Designing a minibinder against a fungal polyketide cyclase/dehydrase

How does a small protein get a grip on a surface made mostly of aromatic and aliphatic side chains? Such groups give up their water readily, but offer few hydrogen bonds to hold a partner in register. That is the problem at this site, a helix and a neighbouring loop on a polyketide cyclase/dehydrase from the Aspergillaceae. Our binder has 63 residues.

The target, possibly one domain of a larger protein: MTTLADPTNATCATPNIPIEKATLHIGSSTFITASSQEVWATLTNTSTWPSWNTFVPRVTIRSQPTPDPSPTTSAPDPSPASTSTPTTQTNQKTTLSPILQKGTKFTLHVRMDTSSTKPQPATDVHALVSECRAPDAETGEVGRIVWCSDPEAPGTFSPSLLTAERVHEITAVEGGTEVRNWEAQVGWLVYVVRWMYKVKLQANFEMWVTDLKGFIEGARNAGST

The starting binder: MKYLLNIDEEFINDHIDEAIEAIELLEKILKEVKLSKEERELFEEMVKKFKRILKKVKKKKAQ

A model of the two together, with the target as the first chain:
């Protein structure tokens, strides 16, 4: 039996930030007594986040890509007498969904400071989902979602100052699901961010997985009682 | 990005060398990097605030 690597140490790279280049690396993991499908559905459905996510209680979906057309969008059917019915099929219109998918641009409204009793404005982090692949326990496929700094969002630092990537991996294991997540940051400004916020960010990443676990497992317990 | 301005005297006093290094880095960025208006305003305010606090901390220790 192979133990998954601990995402809280410096051995976990992100797609575009190698381990040796990361100025800041933070992560957390947990085990959730639920199927990988249940965990994935909760994590990627941002409409659930106000119910569990203390660190990021609110998200705004800014845009989503249009679905790619079929590779054979205008290919004629040389056998029109086959199984075609006269039923007219309408193309689905693209609508904004709270469910994250590759290409989604969204804004995380982050609450950085929980020590104050006063309301504080959220810190807006503008992100782009660069990878999104659901888990499949039968094939062993690990669920994976990656989001990075959105280079096109207004008010985003230039990449040389601050670039961030966040990875989640959702793995079906014996008795439930392992959730691993980590973020790497690079850029000149990240030395200041690391000095000021690394301890707080580590705590908030632990809160993230603890909140997710509690929500999913709490919903199961409420249904049984 | 105003969360980068959320720092106080006690934090600076506990991290004097890091605060000096942060000021030097921010001043280098202001000098050498093409910045948006918002980025420039933020970094100028950070430097001003850190220097002000650092001066207060040094004055208290001299007394």
């Amino acid at each position: 039996m192979t133990t998954l690597a601990d995402p809280t140490n410096a051995t976990c790279a992100t797609p575009n930030i190698p381990i040796e280049k990361a100025t800041l690396h933070i992560g957390s993991s947990t085990f959730i007594t639920a199927s990988s499908q249940e965990v994935w559905a909760t994590l990627t459905n941002t409409s659930t986040w106000p119910s569990w996510n203390t660190f990021v209680p609110r998200v705004t979906i800014r845009s989503q890509p249009t679905p790619d057309p079929s590779p054979t969008t205008s290919a004629p059917d040389p056998s029109p007498a086959s199984t075609s019915t006269p039923t007219t099929q309408t193309n689905q219109k693209t609508t904004l969904s709270p469910i994250l998918q590759k290409g989604t641009k969204f804004t995380l409204h982050v609450r950085m400071d929980t020590s104050s009793t006063k309301p504080q404005p959220a810190t807006d982090v503008h992100a782009l989902v660069s990878e999104c692949r659901a888990p499949d326990a039968e094939t062993g496929e690990v669920g994976r979602i990656v989001w990075c700094s959105d280079p096109e969002a207004p008010g985003t630092f230039s990449p040389s100052l601050l670039t961030a990537e966040r990875v989640h991996e959702i793995t079906a294991v014996e008795g439930g699901t392992e959730v691993r997540n980590w973020e790497a940051q690079v850029g000149w400004l990240v030395y200041v961010v690391r000095w000021m916020y690394k301890v707080k960010l580590q705590a908030n990443f632990e809160m993230w997985v603890t909140d997710l676990k509690g929500f999913i497992e709490g919903a199961r317990n409420a249904g049984s009682t | 990005m105003k969360y980068l301005l959320n720092i106080d005297e006690e934090f600076i006093n506990d991290h004097i060398d890091e605060a000096i290094e942060a000021i030097e880095l921010l001043e280098k960025i202001l000098k050498e990097v093409k910045l948006s208006k918002e980025e420039r305003e933020l970094f100028e305010e950070m430097v001003k605030k850190f220097k002000r606090i650092l001066k207060k901390v040094k004055k208290k220790k001299a007394q």

Every structure and every effect on binding here comes from a computer prediction, with nothing measured.

At the start, binder Y3 lies against target T123 and Y197, making a backbone hydrogen bond to the latter. Side chains from all three binder helices gather around target W195, while binder E39 and its neighbours meet the target loop carrying F157, S158 and L161. Each round is compared with the current lead, initially this starting design.

Round 1. We begin with Y3→R + L26→I + E39→G, and the predicted loss is large. The variant has no reliable placement on the target, so we can only ask what is taken away. Binder L26 merely grazes target L189, whereas Y3 and E39 both pack and hydrogen-bond. Those two are likelier causes, though the three substitutions cannot be separated.

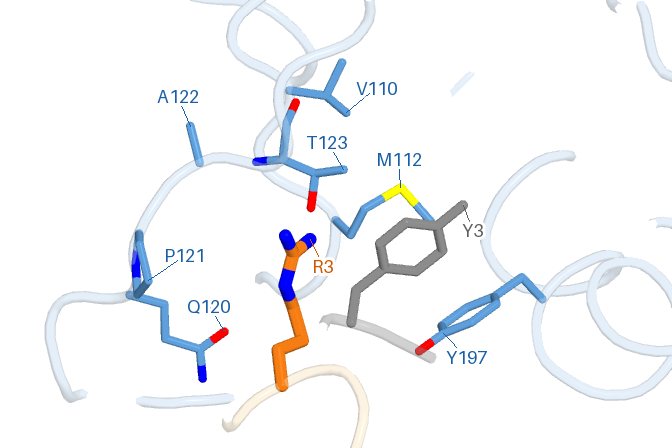
Y3→R near target T123 and Y197, with the variant overlaid on the earlier design's pose, the old side chain gray, the new one orange and target residues blue. Throughout, dashed lines are the polar contacts of just the one model drawn; the description keeps to bonds found in a majority of the models.

Round 2. Y3→K on its own is predicted to bind far worse. A flat ring against target T123 and Y197 gives way to a flexible, charged chain, and no dependable pose remains. This single substitution suggests that the ring's packing matters a great deal.

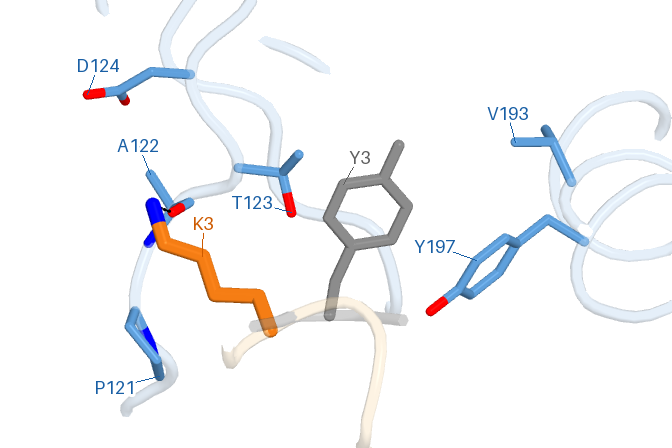
Y3→K with target T123, V193 and Y197.

Round 3. Y3→N + H15→W + E39→M is expected to hurt badly. The binder again finds no settled position. Asparagine is small and polar beside the ring it replaces, and methionine lacks the carboxylate of E39. Whatever tryptophan might offer where H15 touches target W195 is hidden by these other changes.

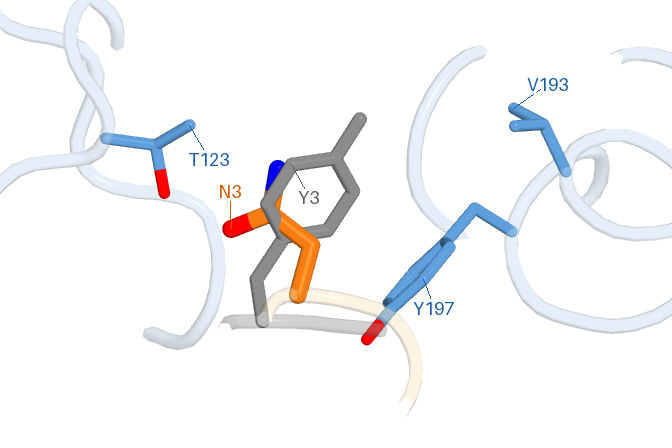
Y3→N overlaid on the earlier design's pose, beside target T123, V193 and Y197.

Round 4. L4→I brings a predicted loss. In the current lead, this leucine touches target F157, L189 and Y197; with isoleucine, the pose becomes uncertain. The two are isomers, so shape is the likely issue, with isoleucine branching closer to the backbone.

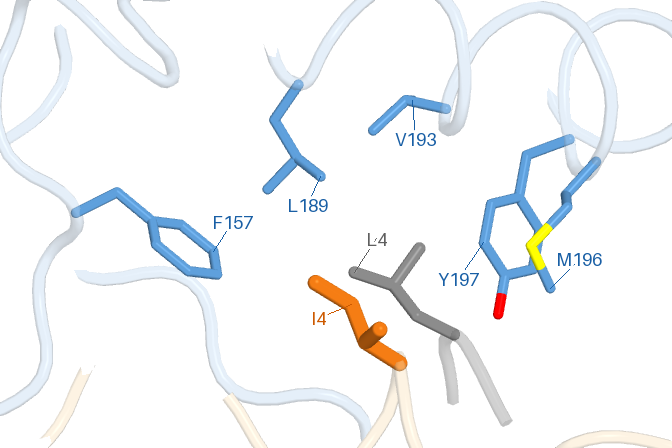
L4→I among target F157, L189 and Y197.

Round 5. L4→N + E39→P + L42→Y is predicted to be strongly deleterious. There is no trustworthy pose to inspect, but each change carries a risk. Asparagine puts an amide in a hydrophobic spot, proline can disrupt the binder's third helix, and tyrosine adds bulk where L42 meets target F157.

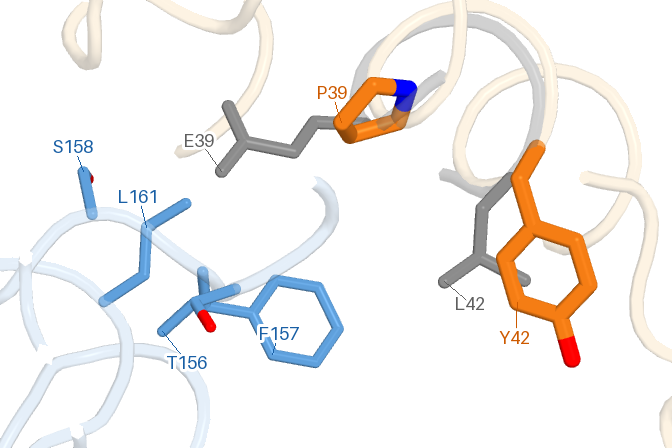
E39→P and L42→Y overlaid on the earlier design's pose, near target F157, S158 and L161.

Round 6. With E18→Y + E39→Y, the binder is predicted to bind much worse. Binder E18 normally rests on target W195, while E39 hydrogen-bonds to the backbone of target S158 and packs against L161. The variant cannot be placed with confidence. Adding rings near a hydrophobic surface is apparently not enough, although we cannot tell which tyrosine is responsible.

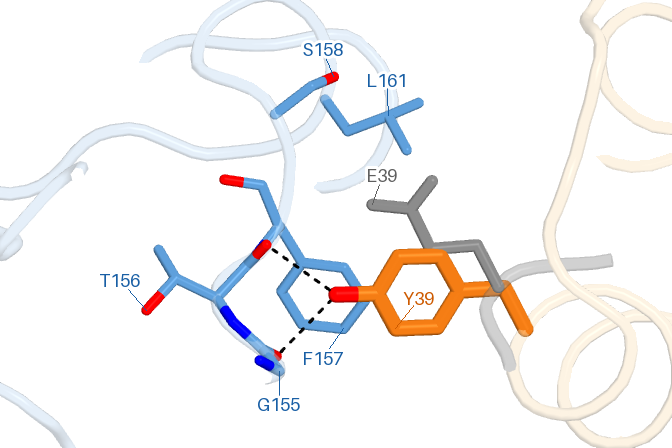
E39→Y beside target F157, S158 and L161.

Round 7. Y3→H + E38→N + E39→K gives a large predicted loss. Binder E38 only brushes target G155, so I would look to the other two. Histidine is a smaller, more polar ring than tyrosine, and lysine cannot accept a hydrogen bond through its side chain as glutamate can. Without a reliable pose, these remain inferences.

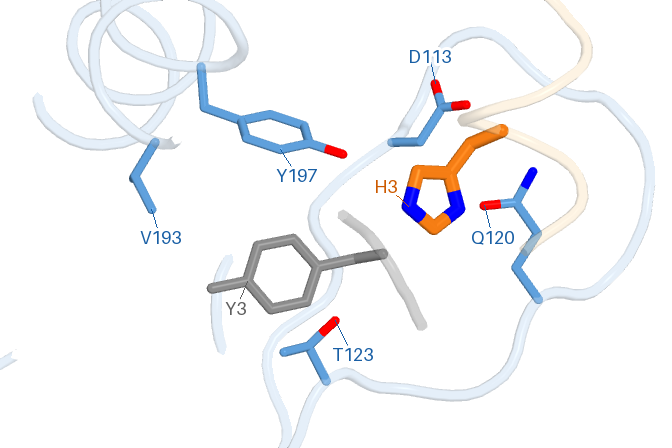
Y3→H overlaid on the earlier design's pose, near target T123, V193 and Y197.

Round 8. F11→Y + H15→N + F50→L is expected to hurt. All three original binder residues touch target W195, and F11 also reaches M196. Two rings disappear and the third acquires a hydroxyl, plausibly loosening the cover over that tryptophan, though the new pose is too uncertain to show it. The starting design is still the current lead.

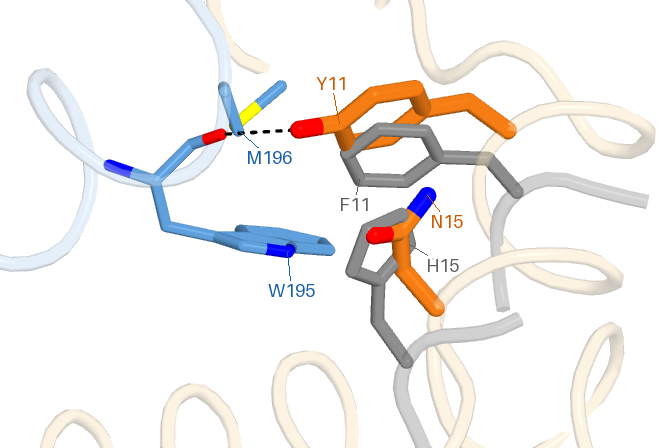
F11→Y and H15→N with target W195 and M196.

Round 9. Y3→F + A22→I yields a large predicted gain. Binder F3 keeps the packing on target T123 and Y197 and the backbone hydrogen bond, and also reaches M112, so those contacts do not need the hydroxyl. Binder I22 extends beyond alanine's contact with target W195 to touch V192, probably filling spare room. Target L161 meanwhile trades binder I29 for L35. The credit cannot be divided, and both substitutions enter the current lead.

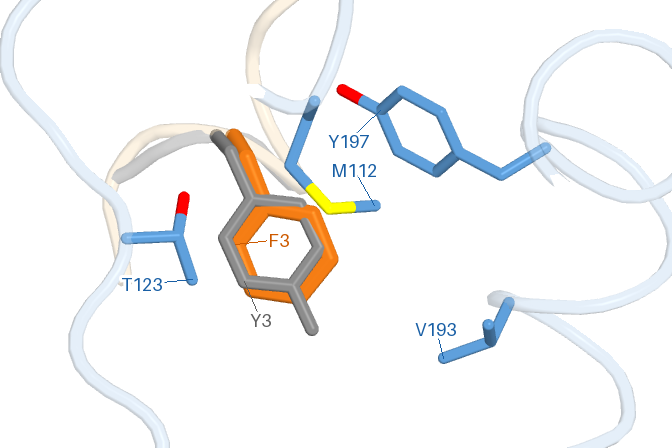
Y3→F with target M112, T123, V193 and Y197.

Round 10. F3→D + F11→V + F50→V is expected to hurt severely. Binder D3 scarcely reaches target T123 and Y197, and the backbone hydrogen bond is gone. Binder V11 keeps target W195 but loses M196, and V50 makes no consistent contact. Binder I7 and H15 also leave W195, although I12 joins it. The short side chains seem unable to span the spaces the rings fill.

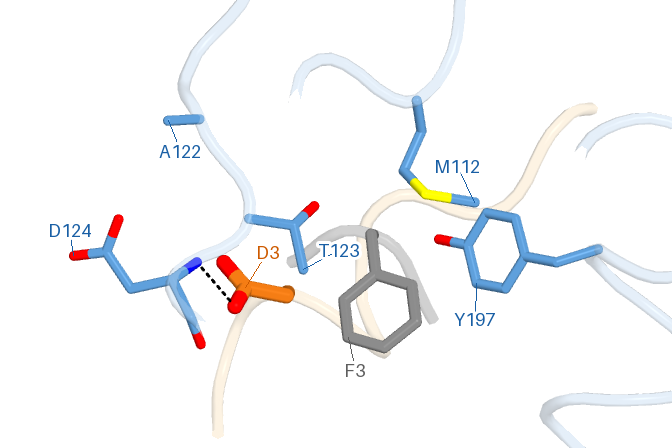
F3→D with target M112, T123 and Y197.

Round 11. I22→L + F43→L is predicted to be neutral. Binder L22 adds target Y191 to its contacts with V192 and W195, while L43 keeps target L189 but lets go of L161. Elsewhere, more contacts appear than disappear, a reminder that extra contacts need not improve a prediction. The current lead stays as it is.

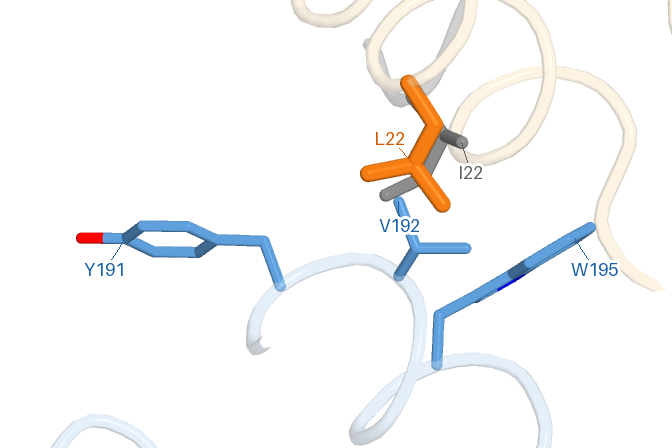
I22→L beside target Y191, V192 and W195.

Round 12. F50→Y alone is predicted to be beneficial. The binder's ring still meets target W195 and now touches V192 too. Binder M46 also reaches V192, and F3 and L4 reach target V193, as L4 leaves F157. No hydrogen bond appears for the new hydroxyl, so I infer better seating along the target helix. Y50 is carried forward.

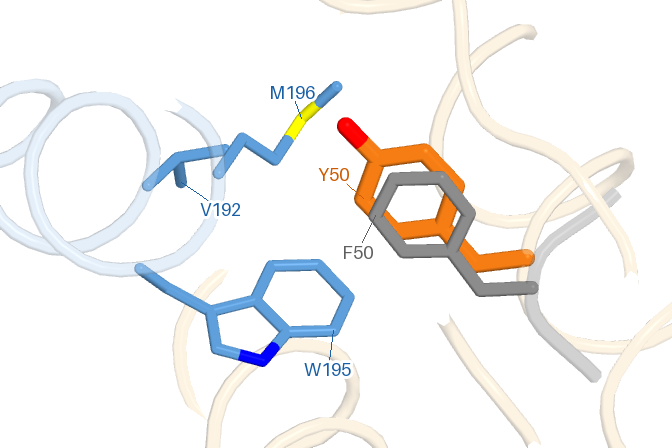
F50→Y with target V192, W195 and M196.

Round 13. For F3→H + L4→Y + E39→D, the predicted loss is large. Binder H3 retains only target T123, losing V193, Y197 and the backbone hydrogen bond. Binder Y4 picks up target F157 and Y197 in place of L189, and D39 still hydrogen-bonds to target S158, though no longer to its backbone. Position 3 is my main suspect, but it is not isolated here.

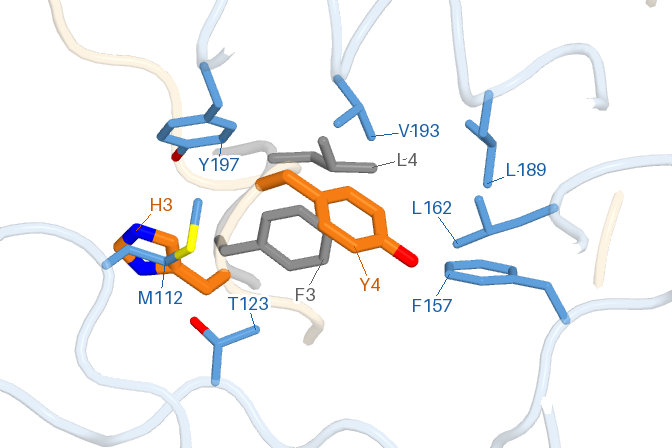
F3→H and L4→Y among target T123, F157, V193 and Y197.

Round 14. The combination I7→F + F11→Y + Y50→F is predicted to bind far worse. Binder F7 touches target M196 but not W195. Binder Y11 gains a hydrogen bond to the W195 backbone while losing M196. Undoing Y50 removes its contact with target V192, and binder F3 and L4 leave V193, mirroring round 12. The new hydrogen bond apparently cannot make up for the lost packing.

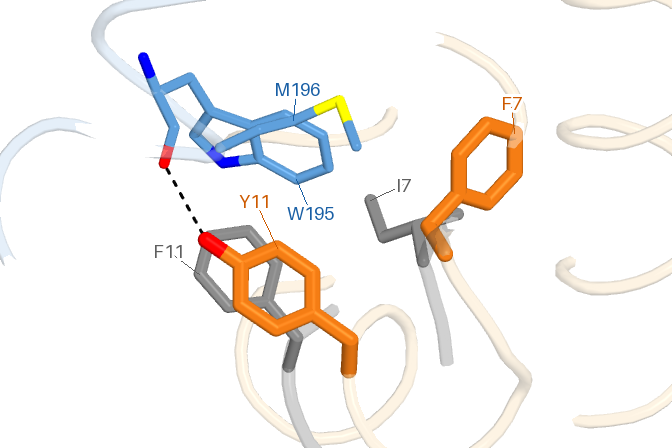
I7→F and F11→Y beside target W195 and M196.

Round 15. H15→R + L42→A + F43→L is expected to help. Binder R15 packs on target W195 as histidine did, and binder E18 gains a hydrogen bond to it. Arginine often sits well against an indole ring, which may contribute. Yet A42 hardly reaches target F157, and L43 keeps L189 but loses L161, so the contacts explain the gain only partly. All three substitutions pass into the current lead.

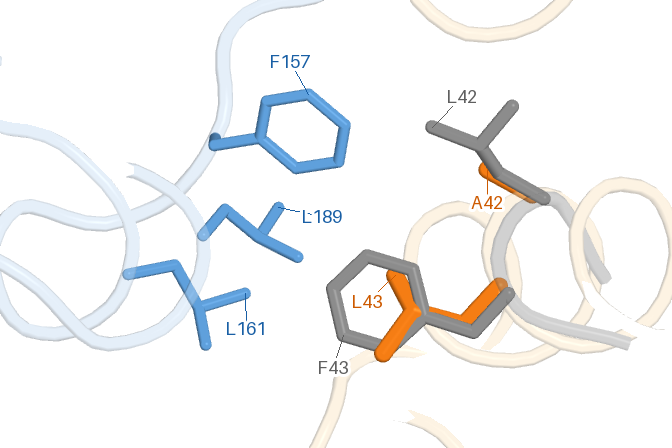
L42→A and F43→L near target F157, L161 and L189.

Round 16. A large predicted loss follows I7→F + L35→Y. As in round 14, binder F7 holds target M196 and loses W195, suggesting that the ring fits less well than isoleucine. Binder Y35 keeps the contact with target L161, but binder E39 no longer packs there, so either substitution could contribute.

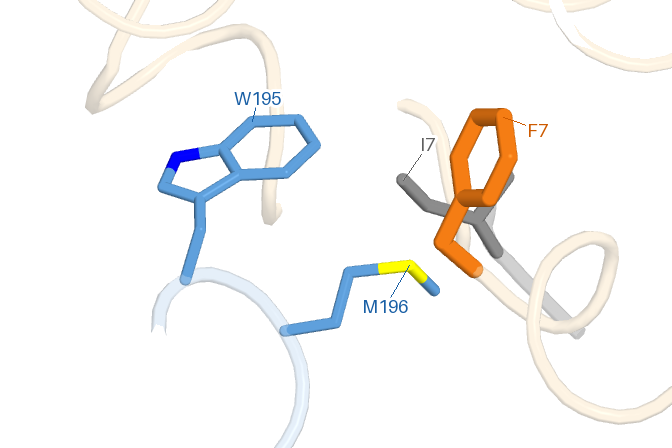
I7→F with target W195 and M196.

Round 17. M1→V + F3→Y + E18→Y is predicted to be deleterious. Binder V1 still touches target F157. Binder Y3 keeps target T123, Y197 and the backbone hydrogen bond, but loses V193. Binder Y18 packs on W195 and on the target's own L4, giving up glutamate's hydrogen bond to W195. Either lost interaction might account for the result.

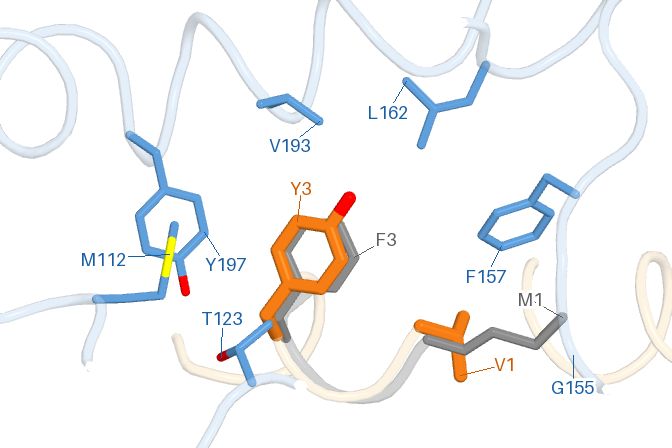
M1→V and F3→Y with target T123, F157, V193 and Y197.

Round 18. With F3→R alone, the design is predicted to bind worse. The arginine turns to target P121 and hydrogen-bonds to the backbone of A122. Binder L4 takes over the contacts with target T123 and Y197, including the backbone hydrogen bond, but leaves V193, and binder Y50 loses both V192 and W195. Removing this one ring seems to shift the binder's register, with effects far along the interface.

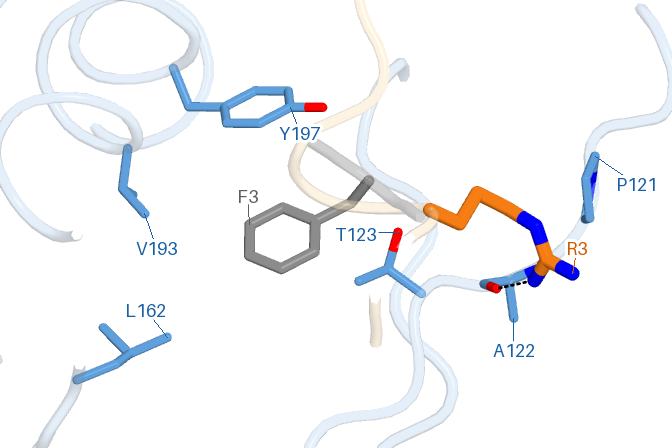
F3→R near target P121, A122, T123 and Y197.

The best design overall is the one from round 15, carrying Y3→F + H15→R + A22→I + L42→A + F43→L + F50→Y. It is predicted to bind far better than the starting design, with a confidently modelled interface.

Its sequence: MKFLLNIDEEFINDRIDEAIEIIELLEKILKEVKLSKEEREALEEMVKKYKRILKKVKKKKAQ

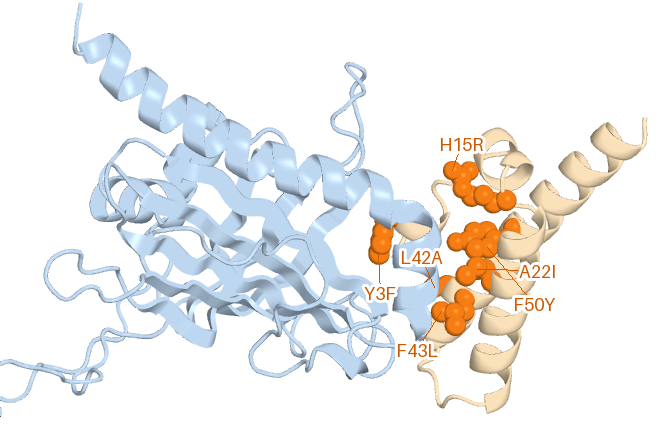
The whole final complex, with the target pale blue, the binder pale orange and side chains that differ from the start as orange spheres.

So what does this target want? The predictions favor a hydrophobic ring at binder position 3, with phenylalanine packing on target T123, V193 and Y197 and its backbone bonded to Y197. Next door, they prefer leucine to isoleucine. Around target W195, they favor close cover from binder I7 and F11, a medium aliphatic side chain at 22 and tyrosine at 50, the last two also reaching V192. Binder R15 and E18 suit the edge of this patch, though neither is tested alone.

Toward the target loop, the predictions support keeping binder E39 for its hydrogen bonds to S158, with the caution that it is only ever replaced alongside other residues. Smaller side chains are tolerated at binder positions 42 and 43. They argue against charged or small polar residues at position 3, and, less directly, against phenylalanine at 7 and shrinking the rings at 11 and 50. Above all, they favor hydrophobic side chains shaped to fit the target helix, and bulk alone does not supply that fit.